# Antibody contacts with a bacterial DUF1232 protein

The target is a bacterial protein containing a DUF1232 domain, and the sequence used may be only part of it. The site is a largely helical surface with adjoining loops, including the C-terminal tail. The binder is an antibody Fv.

Target sequence: MDSYKEYKEKSKIVEESFWGKLERVGSKITFAKDLKALFSYFRDPSIRWYRKTIIVAALIYFISPIDAIPDMAPLVGYLDDLGVITALLKYLGSEILPYYEK

Starting design: VH: EVQLVESGGGLVQPGGSLRLSCAASGFTVSNRDMSWVRQAPGKGLEWVATIDSDGDSTYYLDSVKGRFTISRDSSKNTLYLQMNSLRAEDTAVYYCAPAIGLLFDYWGQGTLVTVSS VL: DIQMTQSPSSLSASVGDRVTITCKASQNIYYRLAWYQQKPGKAPKTLIYLASVLWTGVPSRFSGSGSGTDFTLTISSLQPEDFATYFCLQGLLIHYTFGQGTKVEIK

Backbone model:
Amino acid sequence: MDSYKEYKEKSKIVEESFWGKLERVGSKITFAKDLKALFSYFRDPSIRWYRKTIIVAALIYFISPIDAIPDMAPLVGYLDDLGVITALLKYLGSEILPYYEK
Amino acid sequence: EVQLVESGGGLVQPGGSLRLSCAASGFTVSNRDMSWVRQAPGKGLEWVATIDSDGDSTYYLDSVKGRFTISRDSSKNTLYLQMNSLRAEDTAVYYCAPAIGLLFDYWGQGTLVTVSS
Amino acid sequence: DIQMTQSPSSLSASVGDRVTITCKASQNIYYRLAWYQQKPGKAPKTLIYLASVLWTGVPSRFSGSGSGTDFTLTISSLQPEDFATYFCLQGLLIHYTFGQGTKVEIK
Repeated sequence: MDSYKEYKEKSKIVEESFWGKLERVGSKITFAKDLKALFSYFRDPSIRWYRKTIIVAALIYFISPIDAIPDMAPLVGYLDDLGVITALLKYLGSEILPYYEK
Repeated sequence: EVQLVESGGGLVQPGGSLRLSCAASGFTVSNRDMSWVRQAPGKGLEWVATIDSDGDSTYYLDSVKGRFTISRDSSKNTLYLQMNSLRAEDTAVYYCAPAIGLLFDYWGQGTLVTVSS
Repeated sequence: DIQMTQSPSSLSASVGDRVTITCKASQNIYYRLAWYQQKPGKAPKTLIYLASVLWTGVPSRFSGSGSGTDFTLTISSLQPEDFATYFCLQGLLIHYTFGQGTKVEIK
């Protein structure tokens, strides 16, 4: 599927880049634990891939530098990262809670 | 099954000290942000302190900063609150409350601290 | 710090009534609002998380709504076990702050 192929490509970027990005900026953001929980949800193989697509999209925006995604640079400048992350947590509801535990 | 048992409360004079304990079972205290929340008699809830699961950073209500110390002992699966220089306004029931995501999901039954001459 | 203001401070209602409690934040907290129920002599219990998500085992007569600064807890048909004090909590900042509480009493 074209959608699944796109998901797999973006998933690889997230897997390779998430921790490096979080290490660089994580102490400066108040929602670092939320990002870790979303990443853990993304990494859980028992969750079907189509459930993860919106999480992967949000994690890509968190990971990507502005100059690496120039079509999205104006949009990234207007995004409220805390608002986007909170909306994802609300979308997942109680399903995300187990992923806050180490 | 998650269980939280607070202890160490009692009557103490102003300027005195107490150490509260919260013995936990059903989860590992080092894997969660752990908090103390208090409630003065007939009053609302007030957050007091949190110890972070990710590096043991501590956070305090401004009025207790410098007087209270939150800590944990992972080998005993126990959270502590050392309270020094106690004041009458510290009189409250103190709850142990793990935090997860955006809320306190479990609460102990509390331990009463009364600061009175 | 984020101030949380609840309204009303208390209310009297009969079994079967629809009850509405509001909570206002001093700044945008998005959906990061929880509701707790507390009965005398007992620890609080979680009702609602992220403004509108029911906690496990909470009856469907409880609902939450709102975002940003204005939030509402609704009990669609009040039951005898619902006479309690209700608190909102902001979960945006680690300096957690509660509303002052709303006591729901028998009329």

Numbering is sequential along each chain rather than following an antibody scheme. All structures and binding outcomes here are computer predictions, not measurements. Each candidate is built on the best design so far and compared with it.

## Charged residues and the first CDR loops

Adding heavy-chain N31→G + D54→K should make binding weaker. Beforehand, N31 in CDR-H1 rests against target K102, and D54 in CDR-H2 forms salt bridges with target K33 and K36. The candidate has no reliable modelled pose, but a lysine facing two lysines plausibly turns attraction into repulsion, while glycine removes a contacting side chain. The starting design stays.

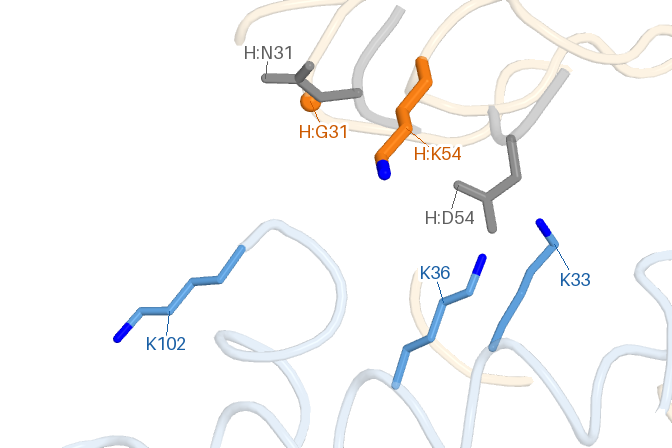
Heavy-chain N31→G + D54→K near target K33, K36 and K102, with old side chains in gray, new ones in orange and target residues in blue. Here and below, any dashes link polar atoms that lie close in one sampled model; some don't hold up in repeat predictions, and the text doesn't count them.

For this binder, heavy-chain G101→E + light-chain Y30→F is predicted to hinder binding. G101 in CDR-H3 only grazes target Y100, whereas Y30 in CDR-L1 hydrogen-bonds to target D80 and lies against D80, L82, G83 and T86. Phenylalanine lacks the hydroxyl, and glutamate adds bulk and charge. Either could matter, and no dependable pose emerges to distinguish them. Neither is kept.

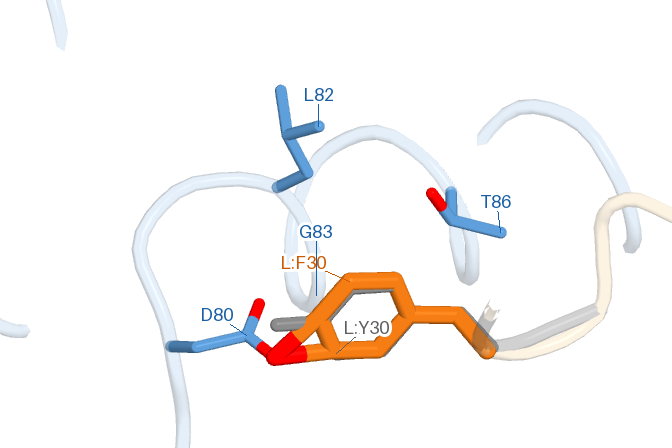
Light-chain Y30→F beside target D80, L82, G83 and T86.

With heavy-chain R32→D + light-chain L92→M, predicted binding goes down sharply. R32 in CDR-H1 forms a salt bridge with target E101, and L92 in CDR-L3 contacts target L82. The new pose is uncertain. Placing one acid opposite another looks more disruptive than exchanging hydrophobic side chains, though the two effects are not separated. The pair is discarded.

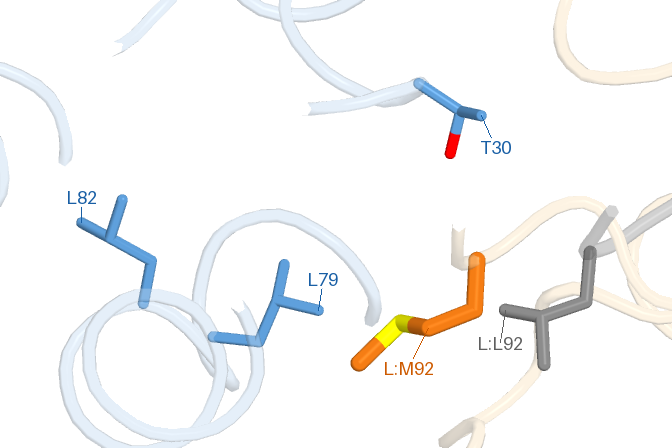
Light-chain L92→M with target T30, L79 and L82.

Predicted binding strength for heavy-chain D105→N + light-chain R32→K is higher than for the best design so far. Position 105 in CDR-H3 makes no persistent target contact in either form. In CDR-L1, lysine preserves arginine's salt bridge to target D34 but hydrogen-bonds to target T30 instead of T86. Light-chain L92 and I94 gain backbone hydrogen bonds with target T30 and K28, respectively, while light-chain L50 loses one with target K90. The smaller cation may let CDR-L3 settle against this stretch, although D105→N could contribute indirectly. Both replacements are carried forward.

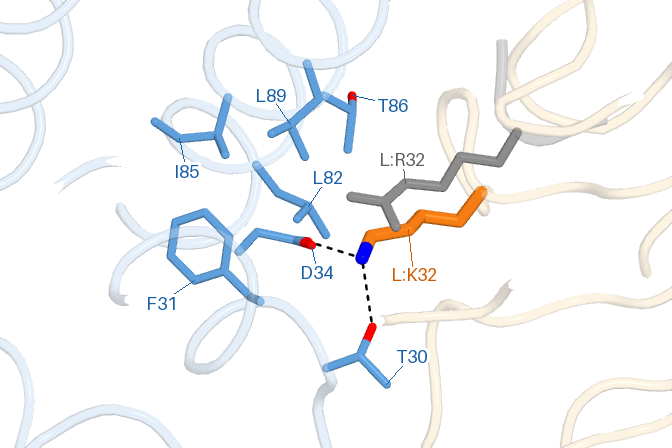
Light-chain R32→K among target T30, F31, D34, L82, I85, T86 and L89.

## CDR-L3 and the target's K28–F31 stretch

The prediction for light-chain Y31→G + L92→Y is improved binding. Glycine in CDR-L1 gives up the tyrosine's contacts with target T86 and K90. At position 92, tyrosine retains the backbone hydrogen bonds to target T30 and packs against target I29 and F31 instead of L82. Light-chain Y30 and K32 also reach target F31, and Y30 gains a backbone hydrogen bond with target T86, though light-chain Y49 loses contact with target L97. Burial of F31 within this largely aromatic cluster may outweigh the losses. Both replacements are kept.

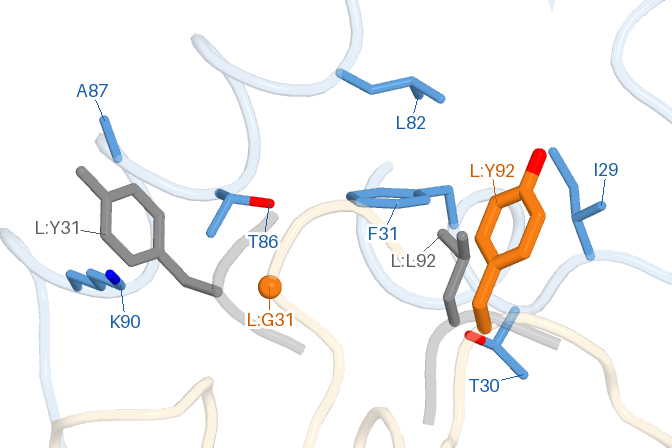
Light-chain L92→Y + Y31→G with target I29, T30, F31, L82, T86, A87 and K90.

When it comes to heavy-chain I100→P + light-chain Y92→L, modelled binding gets worse. Proline in CDR-H3 loses isoleucine's hydrophobic contacts with target L97 and Y100. Leucine at 92 still hydrogen-bonds to target T30 and touches F31, but no longer covers I29. Reduced packing at two places is a likely explanation, and the pair is dropped.

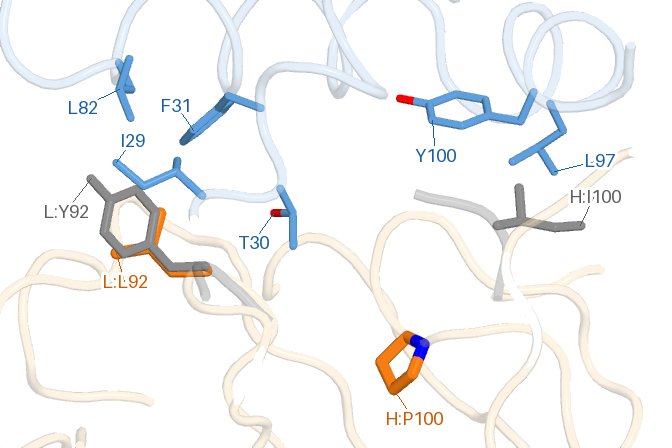
Light-chain Y92→L + heavy-chain I100→P with target I29, T30, F31, L82, L97 and Y100.

Adding heavy-chain D33→N + light-chain Y92→S should make binding much weaker. Asparagine in CDR-H1 lacks the charge for D33's salt bridge with target K33, and serine is too small to replace the ring against target I29 and F31. These explanations are inferred from the earlier structure, since the candidate cannot be placed reliably. Neither is retained.

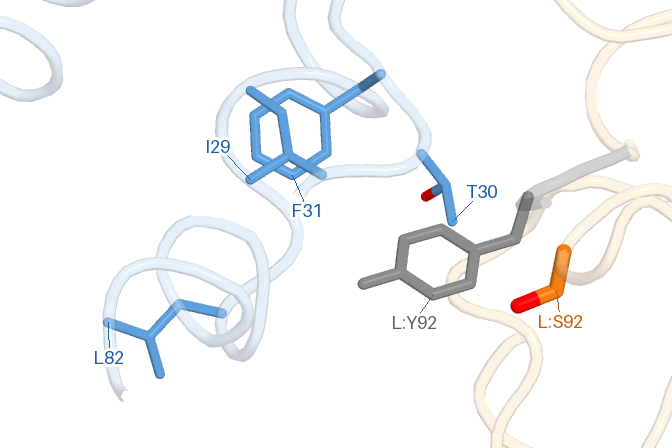
Light-chain Y92→S near target I29, T30, F31 and L82.

## Light-chain loops and framework

For this binder, light-chain Y30→H + Y49→P is expected to hinder binding severely. Y30 packs against target F31 and L82 and makes a backbone hydrogen bond with T86, while framework Y49 only brushes target G93 and S94. No trustworthy pose results. Histidine offers a smaller, more polar ring, and proline may distort the strand leading into CDR-L2. Both tyrosines stay.

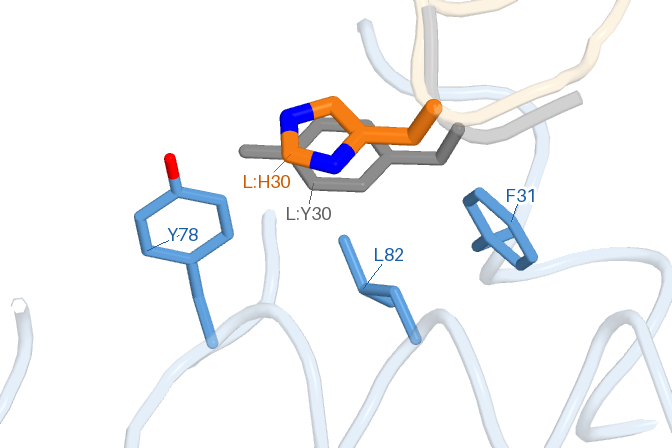
Light-chain Y30→H, laid onto the earlier design's pose, with target F31, Y78 and L82.

With light-chain Y49→Q + I94→F, predicted binding falls steeply. I94 in CDR-L3 lies against target K28, and their backbones share a hydrogen bond. The candidate's placement is uncertain, but a bulkier ring could disturb this close approach. Y49's faint target contacts explain little, so it may instead support neighboring loops. The pair is set aside.

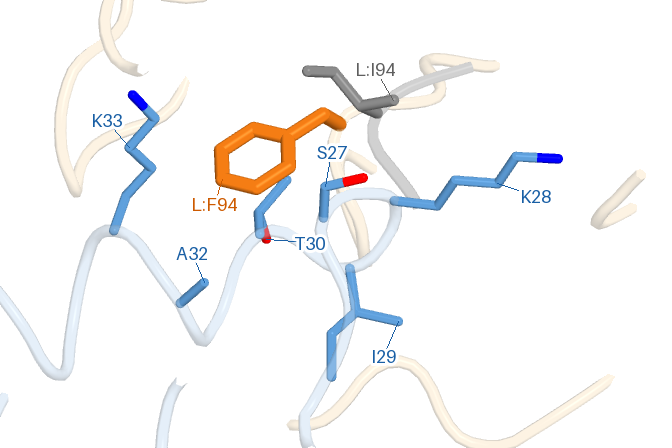
Light-chain I94→F, laid onto the earlier design's pose, with target S27, K28, I29, T30, A32 and K33.

Predicted binding for light-chain N28→P + S52→L is far weaker than for the best design so far. N28 in CDR-L1 has no lasting target contact, S52 in CDR-L2 just reaches target K90, and the candidate lacks a credible pose. The contacts do not explain the loss, though proline might reshape CDR-L1. Neither replacement is adopted.

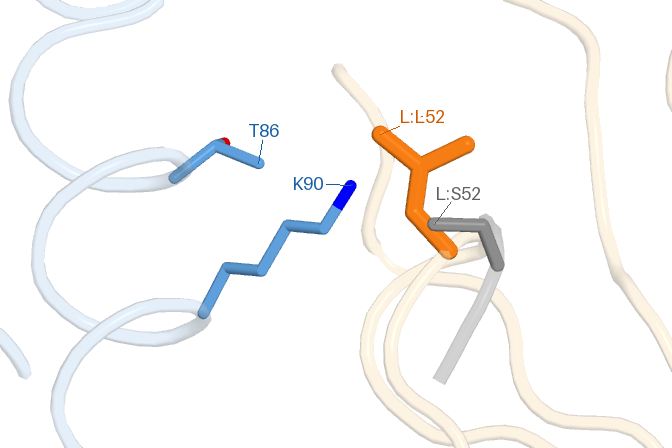
Light-chain S52→L near target T86 and K90.

For light-chain G91→N + Y96→P, the computed result is improved binding. Both lie in CDR-L3. Position 91 keeps its backbone hydrogen bond to target T30, proline gives up a marginal contact with that residue, and heavy-chain D54 loses its salt bridge to target K33. These changes do not account for the gain, which might reflect a better-organized loop. Both replacements are carried forward.

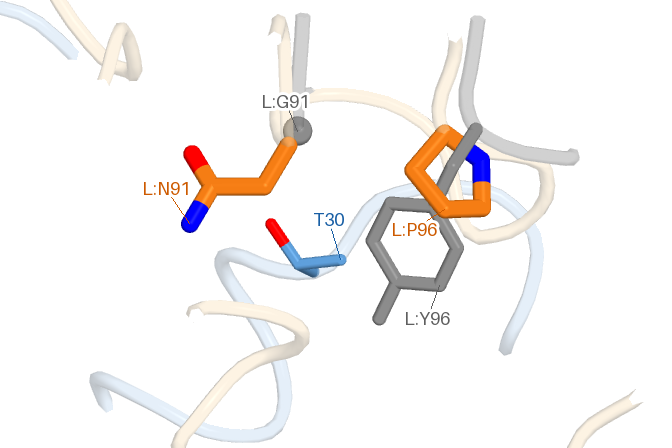
Light-chain G91→N + Y96→P beside target T30.

When it comes to light-chain V53→Y + Y92→L, predicted binding gets much worse. Position 53 in CDR-L2 exchanges contact with target K90 for G93. Leucine at 92 keeps the hydrogen bonds to target T30 but loses packing against both I29 and F31, suggesting that backbone bonds cannot substitute for the ring. V53→Y may share responsibility, and both are dropped.

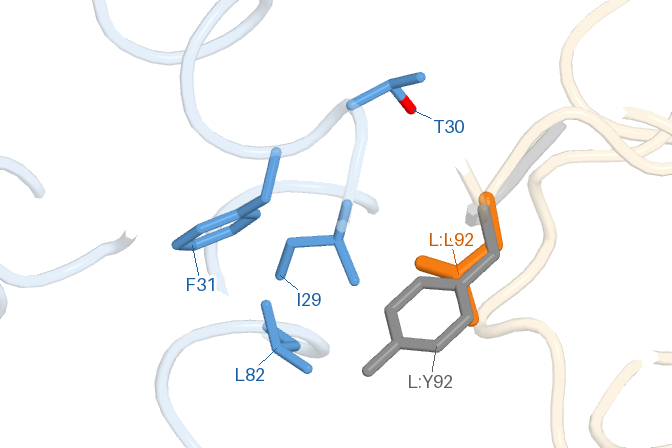
Light-chain Y92→L with target I29, T30, F31 and L82.

## Contacts across both chains

Adding heavy-chain G101→S + light-chain Y92→E should weaken binding greatly. Where glycine skims target T30, K33 and Y100, serine hydrogen-bonds to target D34. However, glutamate loses the tyrosine's contacts with target I29, T30 and F31, and the pose shifts. Light-chain K32 and N91 lose their hydrogen bonds to target T30, as does light-chain I94 to target K28. A charge probably suits the hydrophobic patch poorly, and serine may crowd the interface. Neither is kept.

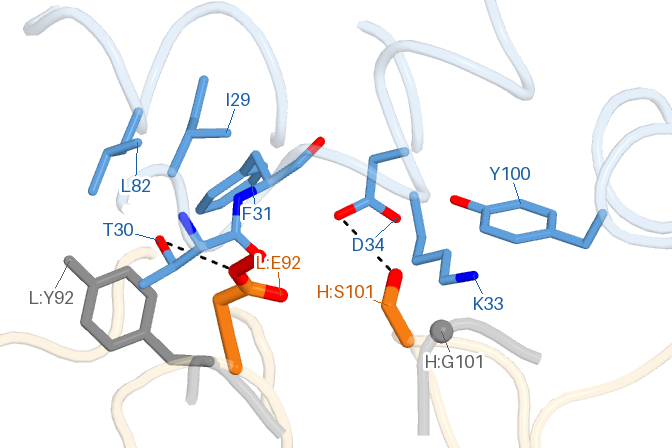
Light-chain Y92→E + heavy-chain G101→S with target I29, T30, F31, K33, D34, L82 and Y100.

For this binder, heavy-chain Y59→T + light-chain Y49→P is predicted to impair binding heavily. Y59 in CDR-H2 makes no consistent target contact, and Y49 only grazes target G93, S94 and L97. The pose becomes unreliable, as in the earlier candidates replacing Y49. This pattern suggests a structural role, although Y49 never changes alone. The pair is discarded.

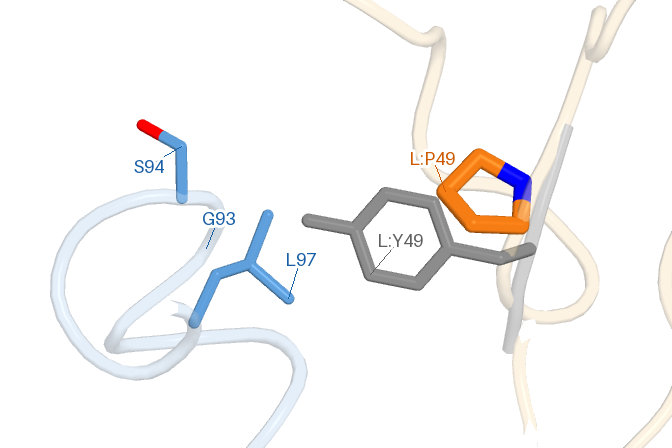
Light-chain Y49→P, laid onto the earlier design's pose, with target G93, S94 and L97.

With heavy-chain R32→K + light-chain K32→R, predicted binding goes down. The heavy-chain lysine keeps the salt bridge to target E101 but loses packing against it. The light-chain arginine still bonds to target T30 and D34, yet it and light-chain Y30 and Y92 all lose contact with target F31. Light-chain Y49 regains target L97. The larger arginine may disrupt the cluster around F31, so charge alone seems insufficient. Neither replacement is retained.

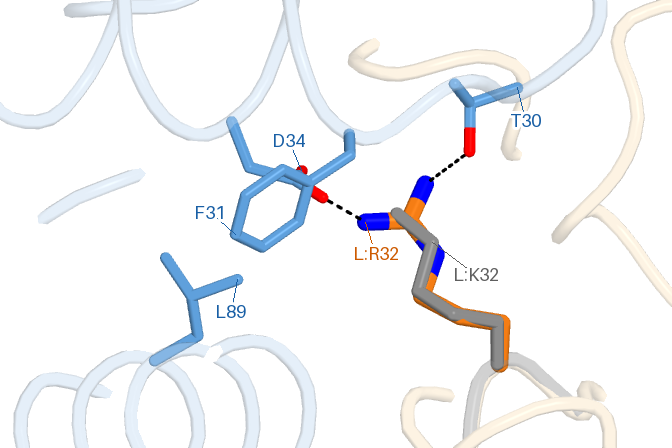
Light-chain K32→R with target T30, F31, D34 and L89.

## The interface as a whole

The best design carries heavy-chain D105→N and light-chain Y31→G + R32→K + G91→N + L92→Y + Y96→P. It is predicted to bind far better than the starting design, with moderate confidence in the modelled interface.

Final design: VH: EVQLVESGGGLVQPGGSLRLSCAASGFTVSNRDMSWVRQAPGKGLEWVATIDSDGDSTYYLDSVKGRFTISRDSSKNTLYLQMNSLRAEDTAVYYCAPAIGLLFNYWGQGTLVTVSS VL: DIQMTQSPSSLSASVGDRVTITCKASQNIYGKLAWYQQKPGKAPKTLIYLASVLWTGVPSRFSGSGSGTDFTLTISSLQPEDFATYFCLQNYLIHPTFGQGTKVEIK

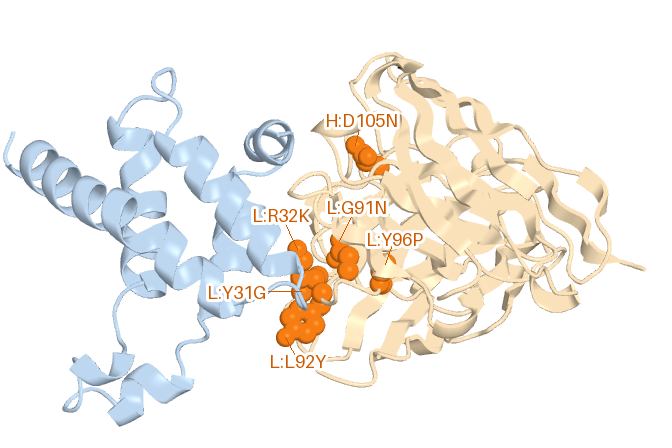
The whole final complex, with the target in pale blue, the binder in pale orange and side chains that differ from the start as orange spheres.

Because all replacements come in pairs, individual preferences remain inferences. The predictions favor aromatic packing around target I29 and F31, supplied by light-chain Y92 and Y30, with lysine rather than arginine at light-chain 32 pairing with target D34. They also favor keeping the backbone hydrogen bonds from light-chain positions 91, 92 and 94 to target T30 and K28.

On the heavy chain, the favored arrangement has acids at 33, 52 and 54 facing target K33 and K36, arginine at 32 facing target E101, and hydrophobic I100 against target Y100. Light-chain L50, V53 and W55 cover target L89, K90 and L97. The predictions disfavor reversing or removing paired charges, shrinking or charging light-chain Y92, enlarging heavy-chain G101, and replacing light-chain Y30 or framework Y49.